Designing an antibody Fv against sporulation protein YqfC

The surface covered by this antibody Fv comprised two stretches of strand and their adjoining loops on the Clostridium sporulation protein YqfC, a patch mixing hydrophobic and acidic side chains. All structures and binding outcomes described here were computed predictions, not measurements.

Target sequence: MEDKFQRGREKVLDKLEFPKDIVLDLPKIIVIGNKEITIENHKGIMAFENNMIKINSRIGAVIIKGEKFEILFIGENTITISGIFRGISYEG

Starting Fv, numbered sequentially along each chain: VH: QVQLQQSGPRLVRPSQTLSLTCAISGDSISSSSVSWSWIRQSPSRGLEWLGRTSFASTFNNYYAVSVKSRITVNPDTSRNQFTLQLNSVTPEDTALYYCARRILNLGPGKGRHYWGQGTLVTVSS VL: QSALTQPASVSGSPGQSITISCTGTSSDIGRLNLVSWYQQHPDKAPKVLLYDVSKRHSGVSSRFSGSKSGNTASLTISGLQAEDQADYHCSSLTRTLDEVFGGGTKLTVL

Computed backbone of the complex, before any changes:
Amino acid sequence: MEDKFQRGREKVLDKLEFPKDIVLDLPKIIVIGNKEITIENHKGIMAFENNMIKINSRIGAVIIKGEKFEILFIGENTITISGIFRGISYEG
Amino acid sequence: QVQLQQSGPRLVRPSQTLSLTCAISGDSISSSSVSWSWIRQSPSRGLEWLGRTSFASTFNNYYAVSVKSRITVNPDTSRNQFTLQLNSVTPEDTALYYCARRILNLGPGKGRHYWGQGTLVTVSS
Amino acid sequence: QSALTQPASVSGSPGQSITISCTGTSSDIGRLNLVSWYQQHPDKAPKVLLYDVSKRHSGVSSRFSGSKSGNTASLTISGLQAEDQADYHCSSLTRTLDEVFGGGTKLTVL
């Protein structure tokens, strides 16, 4: 019983130790409700319209669809927008 | 090689509608991440962006606040051109009008900007 | 009336460096890195020099550089040359993707 519990904990810890340094070069998309989205580690903004953002990334283009998009912040590898978020799709 | 050819009247009377056409060769008006813009220039106002159309699944139109009640920018895919329509003109609308293909940020096609030849439009009785 | 403020004129001698400022609001420049700079010689359309504050467009000399601090963007021209005599315009995209231009700056090379 305790031996199975210890192995279960170790498996959970192994999953939690997923190599995060590999993930750091991938696009990170943070959505707050359906009203605000932040994209980190993008490789460029391919298109920005009030209903769609297309960004370049290590894994190809990422398309974010919605309505009434506005830019809250734009930095070198980061963009934060507000509006009505509808969906994310990936094009490889 | 992209070229923009402007056409339209050079004299317009007050209260009438100013209409200009920009014909595109060497590129498609439906090219993604490209801004098809109308910009005017006058000694009193300098460069002034009027509006643009751009394609992302559909055409998205943007208009400057100063002219938003009077302006329409119309893409035409069948003729590969876009038009400016500015209603109710006054002498303050006298300017050199440009159409332009521009890249406004780090989008794909960090390509060259192309401007039409310019059309000096005078609004006068 | 321009939404972005530029000095009306600047001057410099060949070989010197000069800087042209462009001041807006946080919604024009401060939070957004979407400032562009254009050079315009007499009777010609504007040509893009810089985009995204500091990135040079293809074929633009490294003598042209850009920066931003707070709500003010700056274009710096080093090693000033006679052919640099022109009008210079800044522009920005706003948070709603509208575009604004500065009033323009006439550069005279003495």
């Amino acid at each position: 019983m305790e031996d199975k519990f210890q192995r279960g904990r170790e498996k959970v810890l192994d999953k939690l130790e997923f190599p995060k340094d590999i993930v750091l070069d991938l696009p990170k998309i943070i959505v707050i409700g359906n009203k605000e989205i932040t994209i980190e580690n993008h490789k460029g903004i391919m298109a920005f319209e009030n209903n769609m953002i297309k960004i370049n990334s290590r894994i190809g283009a990422v398309i974010i669809k919605g309505e009434k998009f506005e830019i809250l912040f734009i930095g070198e590898n980061t963009i934060t927008i507000s509006g009505i978020f509808r969906g994310i799709s990936y094009e490889g | 090689q992209v070229q923009l050819q402007q056409s339209g009247p050079r004299l317009v009377r007050p209260s009438q509608t100013l209409s200009l056409t920009c014909a595109i060769s060497g590129d498609s008006i439906s090219s993604s991440s490209v801004s098809w813009s109308w910009i005017r220039q006058s000694p009193s106002r300098g460069l002034e962006w009027l509006g643009r159309t751009s394609f992302a699944s559909t055409f998205n139109n943007y208009y400057a606040v100063s002219v938003k009640s009077r302006i329409t920018v119309n893409p035409d895919t069948s003729r590969n051109q876009f038009t400016l329509q500015l209603n109710s003109v006054t002498p303050e609308d006298t300017a050199l009008y440009y159409c332009a293909r521009r890249i406004l940020n780090l989008g794909p096609g960090k390509g060259r900007h192309y401007w039409g030849q310019g059309t000096l439009v005078t609004v006068s009785s | 009336q321009s939404a972005l403020t530029q000095p009306a004129s600047v001057s410099g001698s060949p070989g010197q460096s000069i800087t042209i400022s462009c001041t807006g609001t946080s919604s024009d420049i401060g939070r957004l890195n979407l400032v562009s700079w254009y050079q315009q010689h007499p009777d010609k359309a504007p040509k893009v020099l810089l985009y995204d504050v500091s990135k040079r467009h293809s074929g633009v000399s490294s003598r042209f550089s850009g920066s931003k601090s707070g709500n003010t963007a700056s274009l710096t021209i080093s090693g000033l040359q006679a052919e640099d005599q022109a009008d210079y315009h800044c522009s920005s995209l706003t948070r709603t993707l509208d575009e604004v231009f500065g009033g323009g700056t006439k550069l005279t090379v003495l």

Binder residues carry the prefix VH or VL, and all others belong to the target. At the start, VH gathered around target Glu49, while VL lay along the strand from Glu70 to Ile74. Each design was built on and compared with the baseline, the best design so far.

Design 1 made the substitution VH Leu104Phe in CDR-H3, where the leucine had no consistent target contact. It was predicted to diminish binding. The complex could not be modelled reliably, leaving the cause unclear.

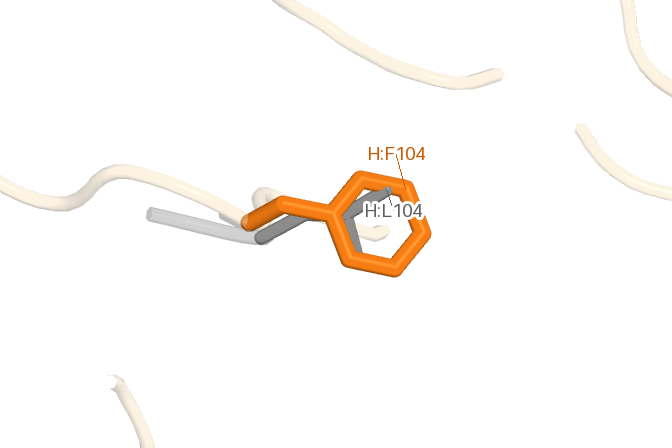
VH Leu104Phe, with the old side chain gray and the new one orange; target residues, blue elsewhere, are too distant to appear. Throughout, dashed lines are the polar contacts of just the one model drawn; a bond that most other predictions lack is treated as absent in the text.

Design 2, VH Asn105Tyr, replaced the neighbouring residue, which grazed Ile45 and Phe48. Predicted binding was essentially unchanged, and the baseline stayed. The tyrosine lay against Ile45, Ala47 and Phe48 and hydrogen-bonded to the Phe48 backbone, so added contacts alone did not ensure a gain.

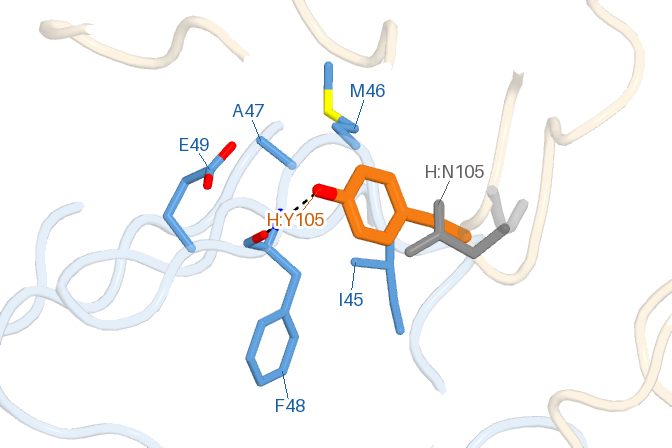
VH Asn105Tyr beside target Ile45 through Glu49.

Design 3, VH Asn105Asp + VL Leu93Tyr, changed that same asparagine and a CDR-L3 leucine with no lasting target contact. The pair was predicted to diminish binding sharply. No dependable structure emerged to separate the effect of the new charge from that of the larger ring.

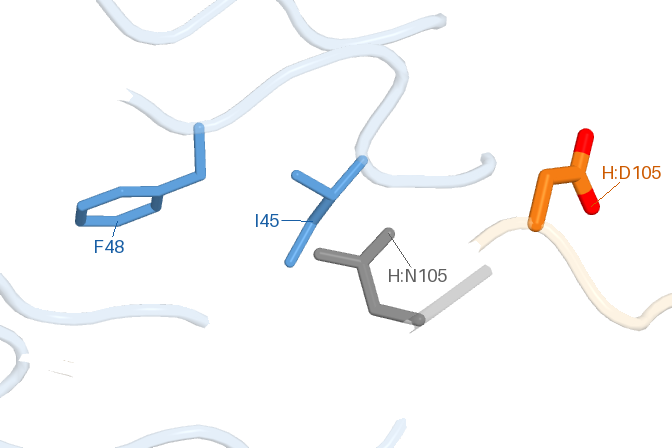
VH Asn105Asp overlaid on the earlier pose, with target Ile45 and Phe48.

In design 4, VL Arg31Leu + VL Leu32Phe altered CDR-L1, where the arginine shared a backbone hydrogen bond with Ile74 and the leucine touched Ile71. Predicted binding was greatly diminished, and the Fv's placement was uncertain. Either substitution might have disturbed the loop's fit along the strand.

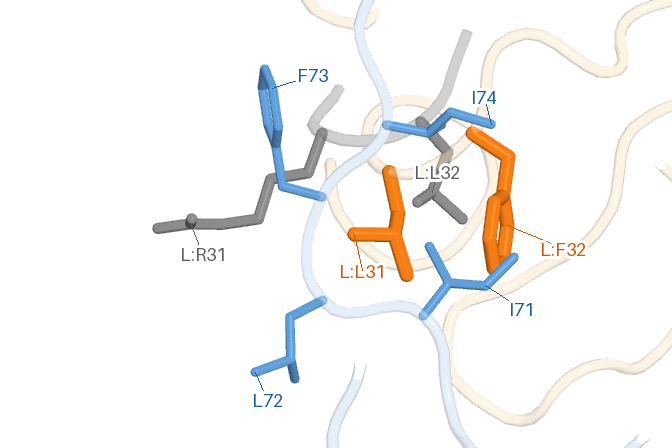
VL Arg31Leu + VL Leu32Phe overlaid on the earlier pose, with target Ile71 through Ile74.

Design 5, VH Asn60Leu + VL Asn33Tyr, replaced one asparagine resting against Glu49 and another hydrogen-bonded to the Ile74 backbone. This was predicted to diminish binding severely. No reliable pose resulted, though small polar residues plausibly suited these polar partners better.

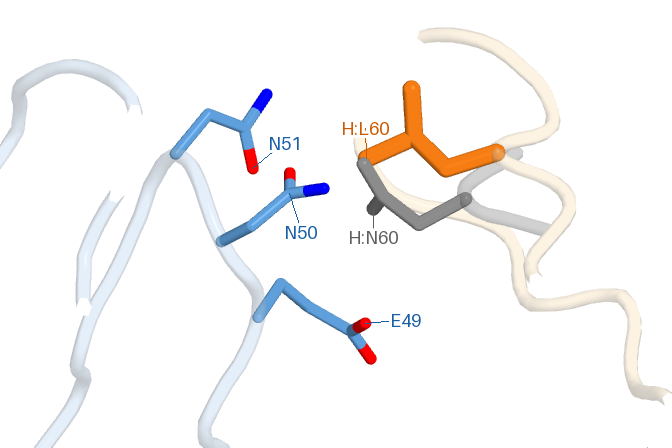
VH Asn60Leu overlaid on the earlier pose, with target Glu49, Asn50 and Asn51.

Design 6 was VH Ser54Thr + VL Asp28Asn. The CDR-H2 serine hydrogen-bonded to Glu49, whereas the aspartate had no regular target partner. Together the substitutions were predicted to boost binding, and both entered the baseline. Threonine kept the bond, VL Asn28 remained unengaged, and VL Arg31 gained contact with Phe73. The branched threonine may have steadied its hydroxyl, or losing a negative charge may have suited this acidic patch; neither change was tested alone.

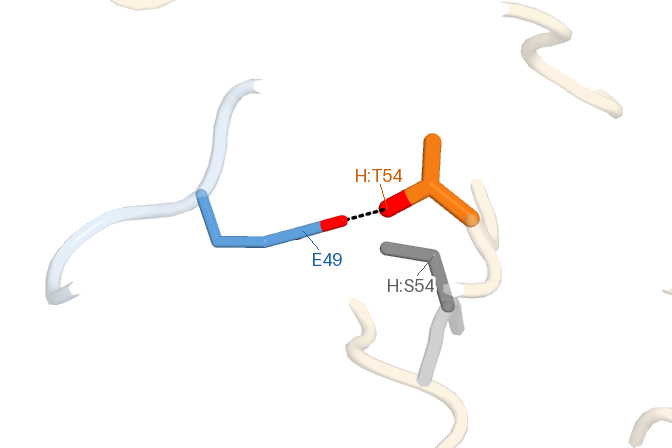
VH Ser54Thr beside target Glu49.

Design 7 combined VH Ser33Lys + VL Arg31Asn + VL Arg95Leu. The serine hydrogen-bonded to the Met46 backbone, VL Arg31 engaged Phe73 and Ile74, and VL Arg95 formed a salt bridge with Glu70 and a backbone bond with Ile71. Binding was predicted to diminish greatly, with no trustworthy pose. Leucine cannot form that salt bridge, one possible cause among several.

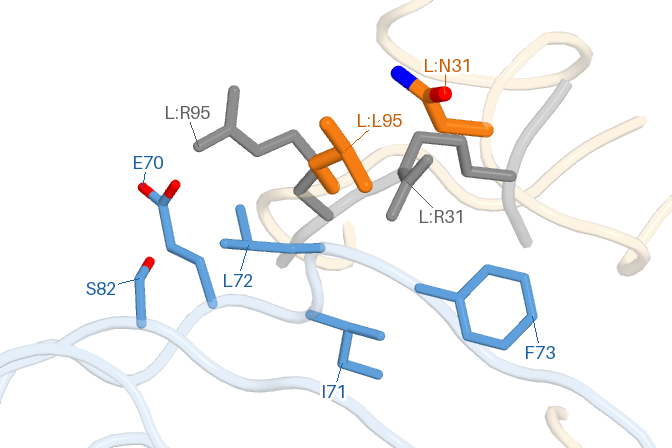
VL Arg31Asn + VL Arg95Leu overlaid on the earlier pose, with target Glu70 through Phe73.

Design 8, VH Leu104Phe + VH Asn105Tyr + VL Glu99Gln, changed two CDR-H3 residues that now brushed Ile45 and a glutamate without stable target contact. It was predicted to boost binding and became the baseline. VH Phe104 rested on Ala47, VH Tyr105 met Gly44 and hydrogen-bonded to the Lys43 backbone, and VL Gln99 stayed unengaged. Neither aromatic had helped alone in the starting Fv, so the gain might have reflected their pairing, the altered background or the removal of another negative charge.

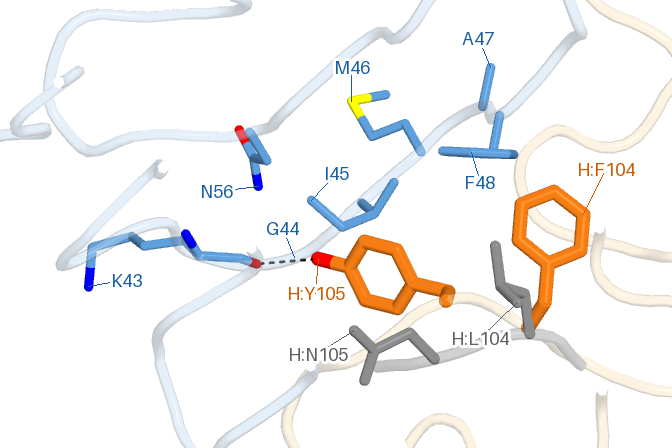
VH Leu104Phe + VH Asn105Tyr beside target Lys43 through Phe48.

Design 9, VL Leu97His, replaced a CDR-L3 leucine nestled against Phe48 and Ile71. This single change was predicted to diminish binding steeply. Although no clear pose emerged, a polar ring probably matched those hydrophobic partners poorly.

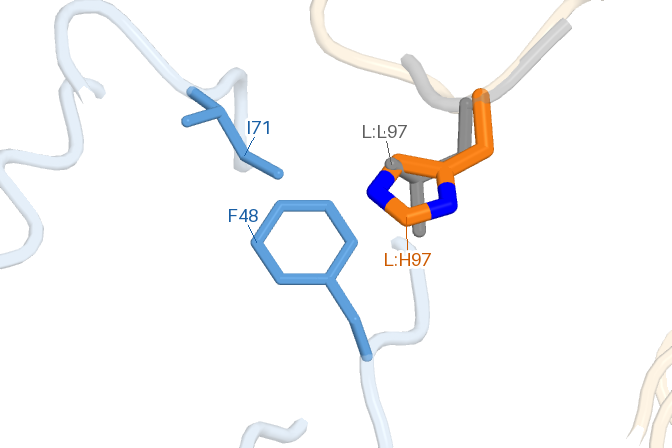
VL Leu97His overlaid on the earlier pose, with target Phe48 and Ile71.

In design 10, VH Arg112Gly removed a CDR-H3 side chain that had no persistent target contact. A predicted boost in binding made this the baseline. The glycine was also unengaged, but VH Asn60 gained a hydrogen bond to Glu49, VH Phe104 reached Met46 and VH Tyr105 reached His42. VH Ser33 lost its backbone-to-backbone bond with Met46, and VL Thr96 left Glu70. The effect seemed indirect, perhaps because glycine let the loop settle differently.

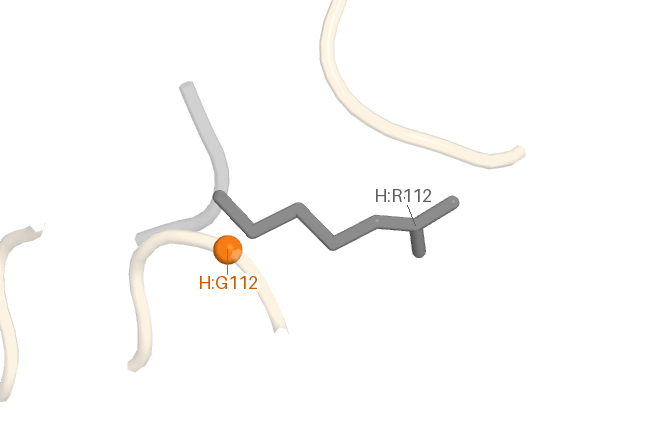
VH Arg112Gly, with no target residue near enough to draw.

Design 11, VH Ala56Phe, enlarged a residue lying against Glu49. It was predicted to diminish binding. The ring reached Ala47, Met52 and Lys54, and VL Thr96 regained Glu70, but VH Asn60 lost its bond to Glu49, and VH Tyr105 lost its His42 contact and a backbone bond with Ile45. Accommodating the bulk apparently cost more useful interactions elsewhere.

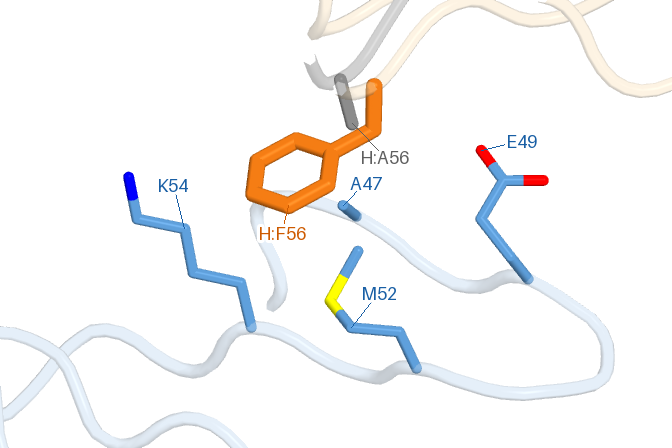
VH Ala56Phe beside target Ala47, Glu49, Met52 and Lys54.

Design 12 carried VH Arg52Val + VH Phe55Asn + VL Arg95Ile. The VH residues skimmed Phe48 and Glu49, respectively, while VL Arg95 lay along Glu70 to Leu72 and held its salt bridge. Predicted binding diminished sharply, and the complex was unresolved. As in design 7, losing the salt bridge was a plausible but unisolated cause.

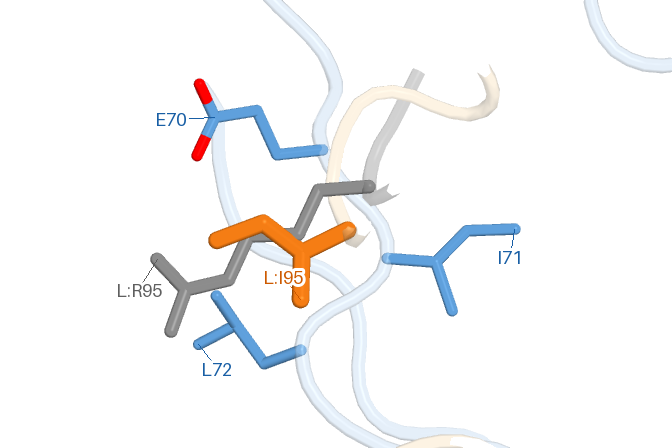
VL Arg95Ile overlaid on the earlier pose, with target Glu70, Ile71 and Leu72.

Design 13 was VH Phe55Arg + VH Asn60Ser + VH Tyr105His. The phenylalanine grazed Glu49 and the asparagine bonded to it; the tyrosine touched His42, Ile45, Ile74 and Gly75 and bonded to the Ile45 and Glu76 backbones. The set was predicted to diminish binding greatly. VH Arg55 brushed Ala47, VH Ser60 kept the Glu49 bond, and VH Ser33 gained bonds to the Ile45 and Met46 backbones, but VH His105 met only Gly44 and Ile45. Losing tyrosine's reach across both target segments may have contributed.

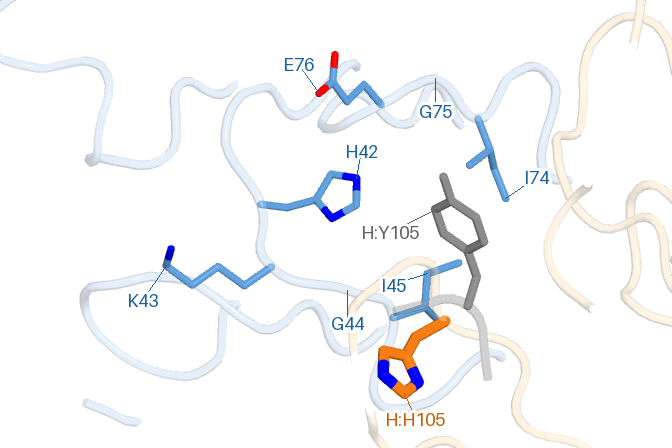
VH Tyr105His beside target His42 through Ile45 and Ile74 through Glu76.

Design 14, VL Leu97Tyr, again replaced the leucine against Phe48 and Ile71. It was predicted to diminish binding severely and gave no dependable pose. Together with the histidine result, this suggested a site ill suited to rigid rings bearing polar groups.

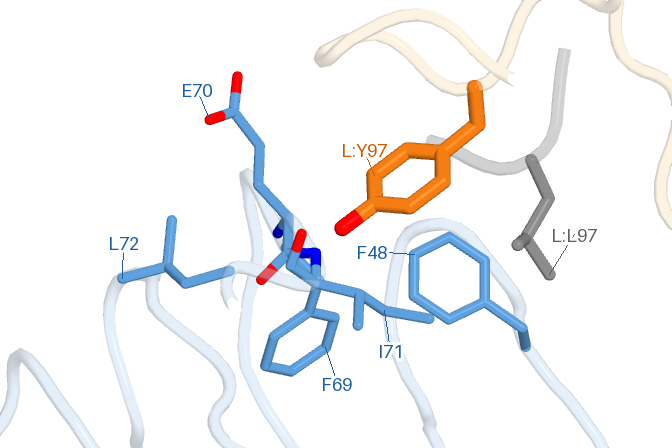
VL Leu97Tyr overlaid on the earlier pose, with target Phe48 and Phe69 through Leu72.

In design 15, VH Pro108Glu replaced a CDR-H3 proline resting on Met46. Binding was predicted to diminish. The glutamate found no steady partner, and VH Tyr105 lost His42, Gly75 and its Glu76 bond, although VH Ser33 and VL Thr96 recovered the contacts lost in design 10. Proline probably supplied both a nonpolar surface and a useful loop shape.

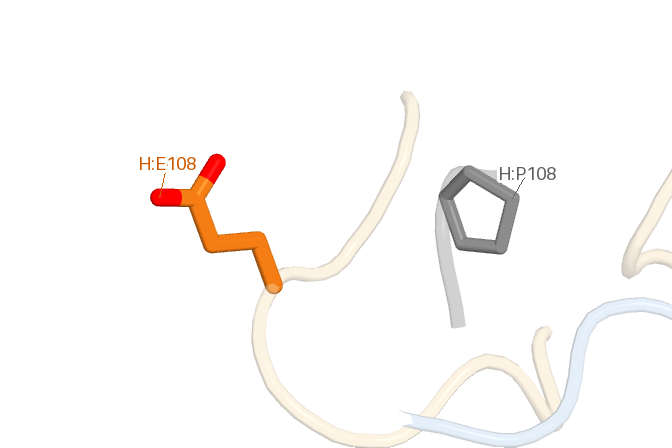
VH Pro108Glu, with the old binder overlaid on the new pose and no target residue near enough to draw.

Design 16, VH Ser33Asp + VL Leu32Asn, changed the serine bonded to the Met46 backbone and a leucine now touching Ile71, Phe73 and Ile74. Predicted binding was greatly diminished, with no reliable structure. Either change could have been responsible, since aspartate lacks serine's hydroxyl donor and asparagine is a poor partner for hydrophobic side chains.

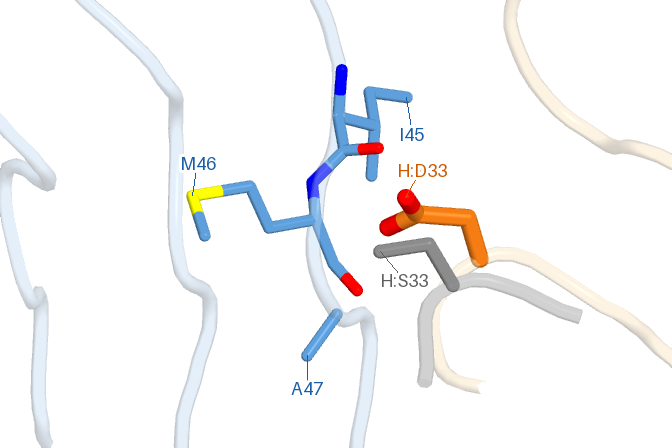
VH Ser33Asp overlaid on the earlier pose, with target Ile45, Met46 and Ala47.

Design 17, VH Leu106Phe + VL Arg31Trp, replaced a leucine against Glu76 and the arginine engaging Phe73 and Ile74. The pair was predicted to diminish binding sharply. The larger rings may have crowded the interface, but the pose was too uncertain to tell.

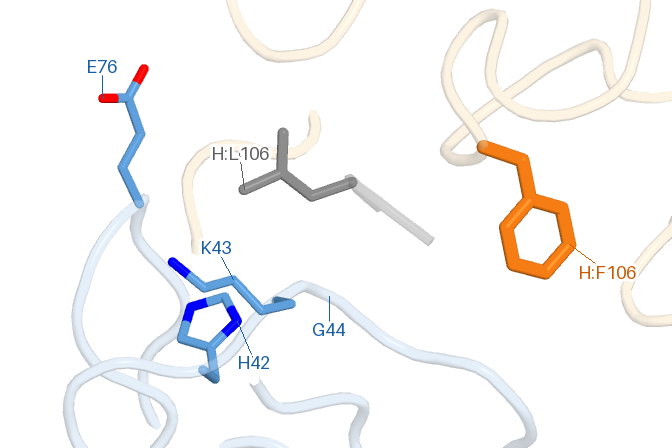
VH Leu106Phe overlaid on the earlier pose, with target His42, Lys43, Gly44 and Glu76.

Design 10 was therefore the best overall. Its accumulated substitutions, VH Ser54Thr + VH Leu104Phe + VH Asn105Tyr + VH Arg112Gly + VL Asp28Asn + VL Glu99Gln, were predicted to boost binding greatly over the start, with a confidently modelled interface.

Final Fv: VH: QVQLQQSGPRLVRPSQTLSLTCAISGDSISSSSVSWSWIRQSPSRGLEWLGRTTFASTFNNYYAVSVKSRITVNPDTSRNQFTLQLNSVTPEDTALYYCARRIFYLGPGKGGHYWGQGTLVTVSS VL: QSALTQPASVSGSPGQSITISCTGTSSNIGRLNLVSWYQQHPDKAPKVLLYDVSKRHSGVSSRFSGSKSGNTASLTISGLQAEDQADYHCSSLTRTLDQVFGGGTKLTVL

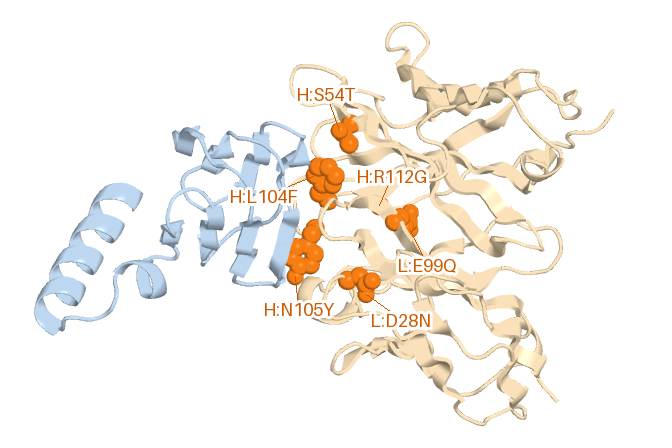
The whole final complex, with the target pale blue, the binder pale orange and side chains differing from the start as orange spheres.

The predictions favored a binder that surrounded Glu49 with hydrogen-bond donors (VH Thr54, VH Asn60 and VH Tyr62) beside a small VH Ala56, and met Glu70 with the positive VL Arg95. Aliphatic VL Leu32, VL Leu34 and VL Leu97 covered the hydrophobic patch of Phe48, Ile71, Phe73 and Ile74, while VH Ser33, VL Arg31 and VL Asn33 bonded to target backbone. In CDR-H3, the favored combination was aromatic VH Phe104 and VH Tyr105, with VH Pro108 on Met46 and a flexible VH Gly112. The predictions argued against polar rings at VL 97, bulk at VH 56 and an acid at VH 108 and, less certainly because those changes came in groups, against replacing VH Ser33, VL Arg31, VL Leu32 or VL Arg95.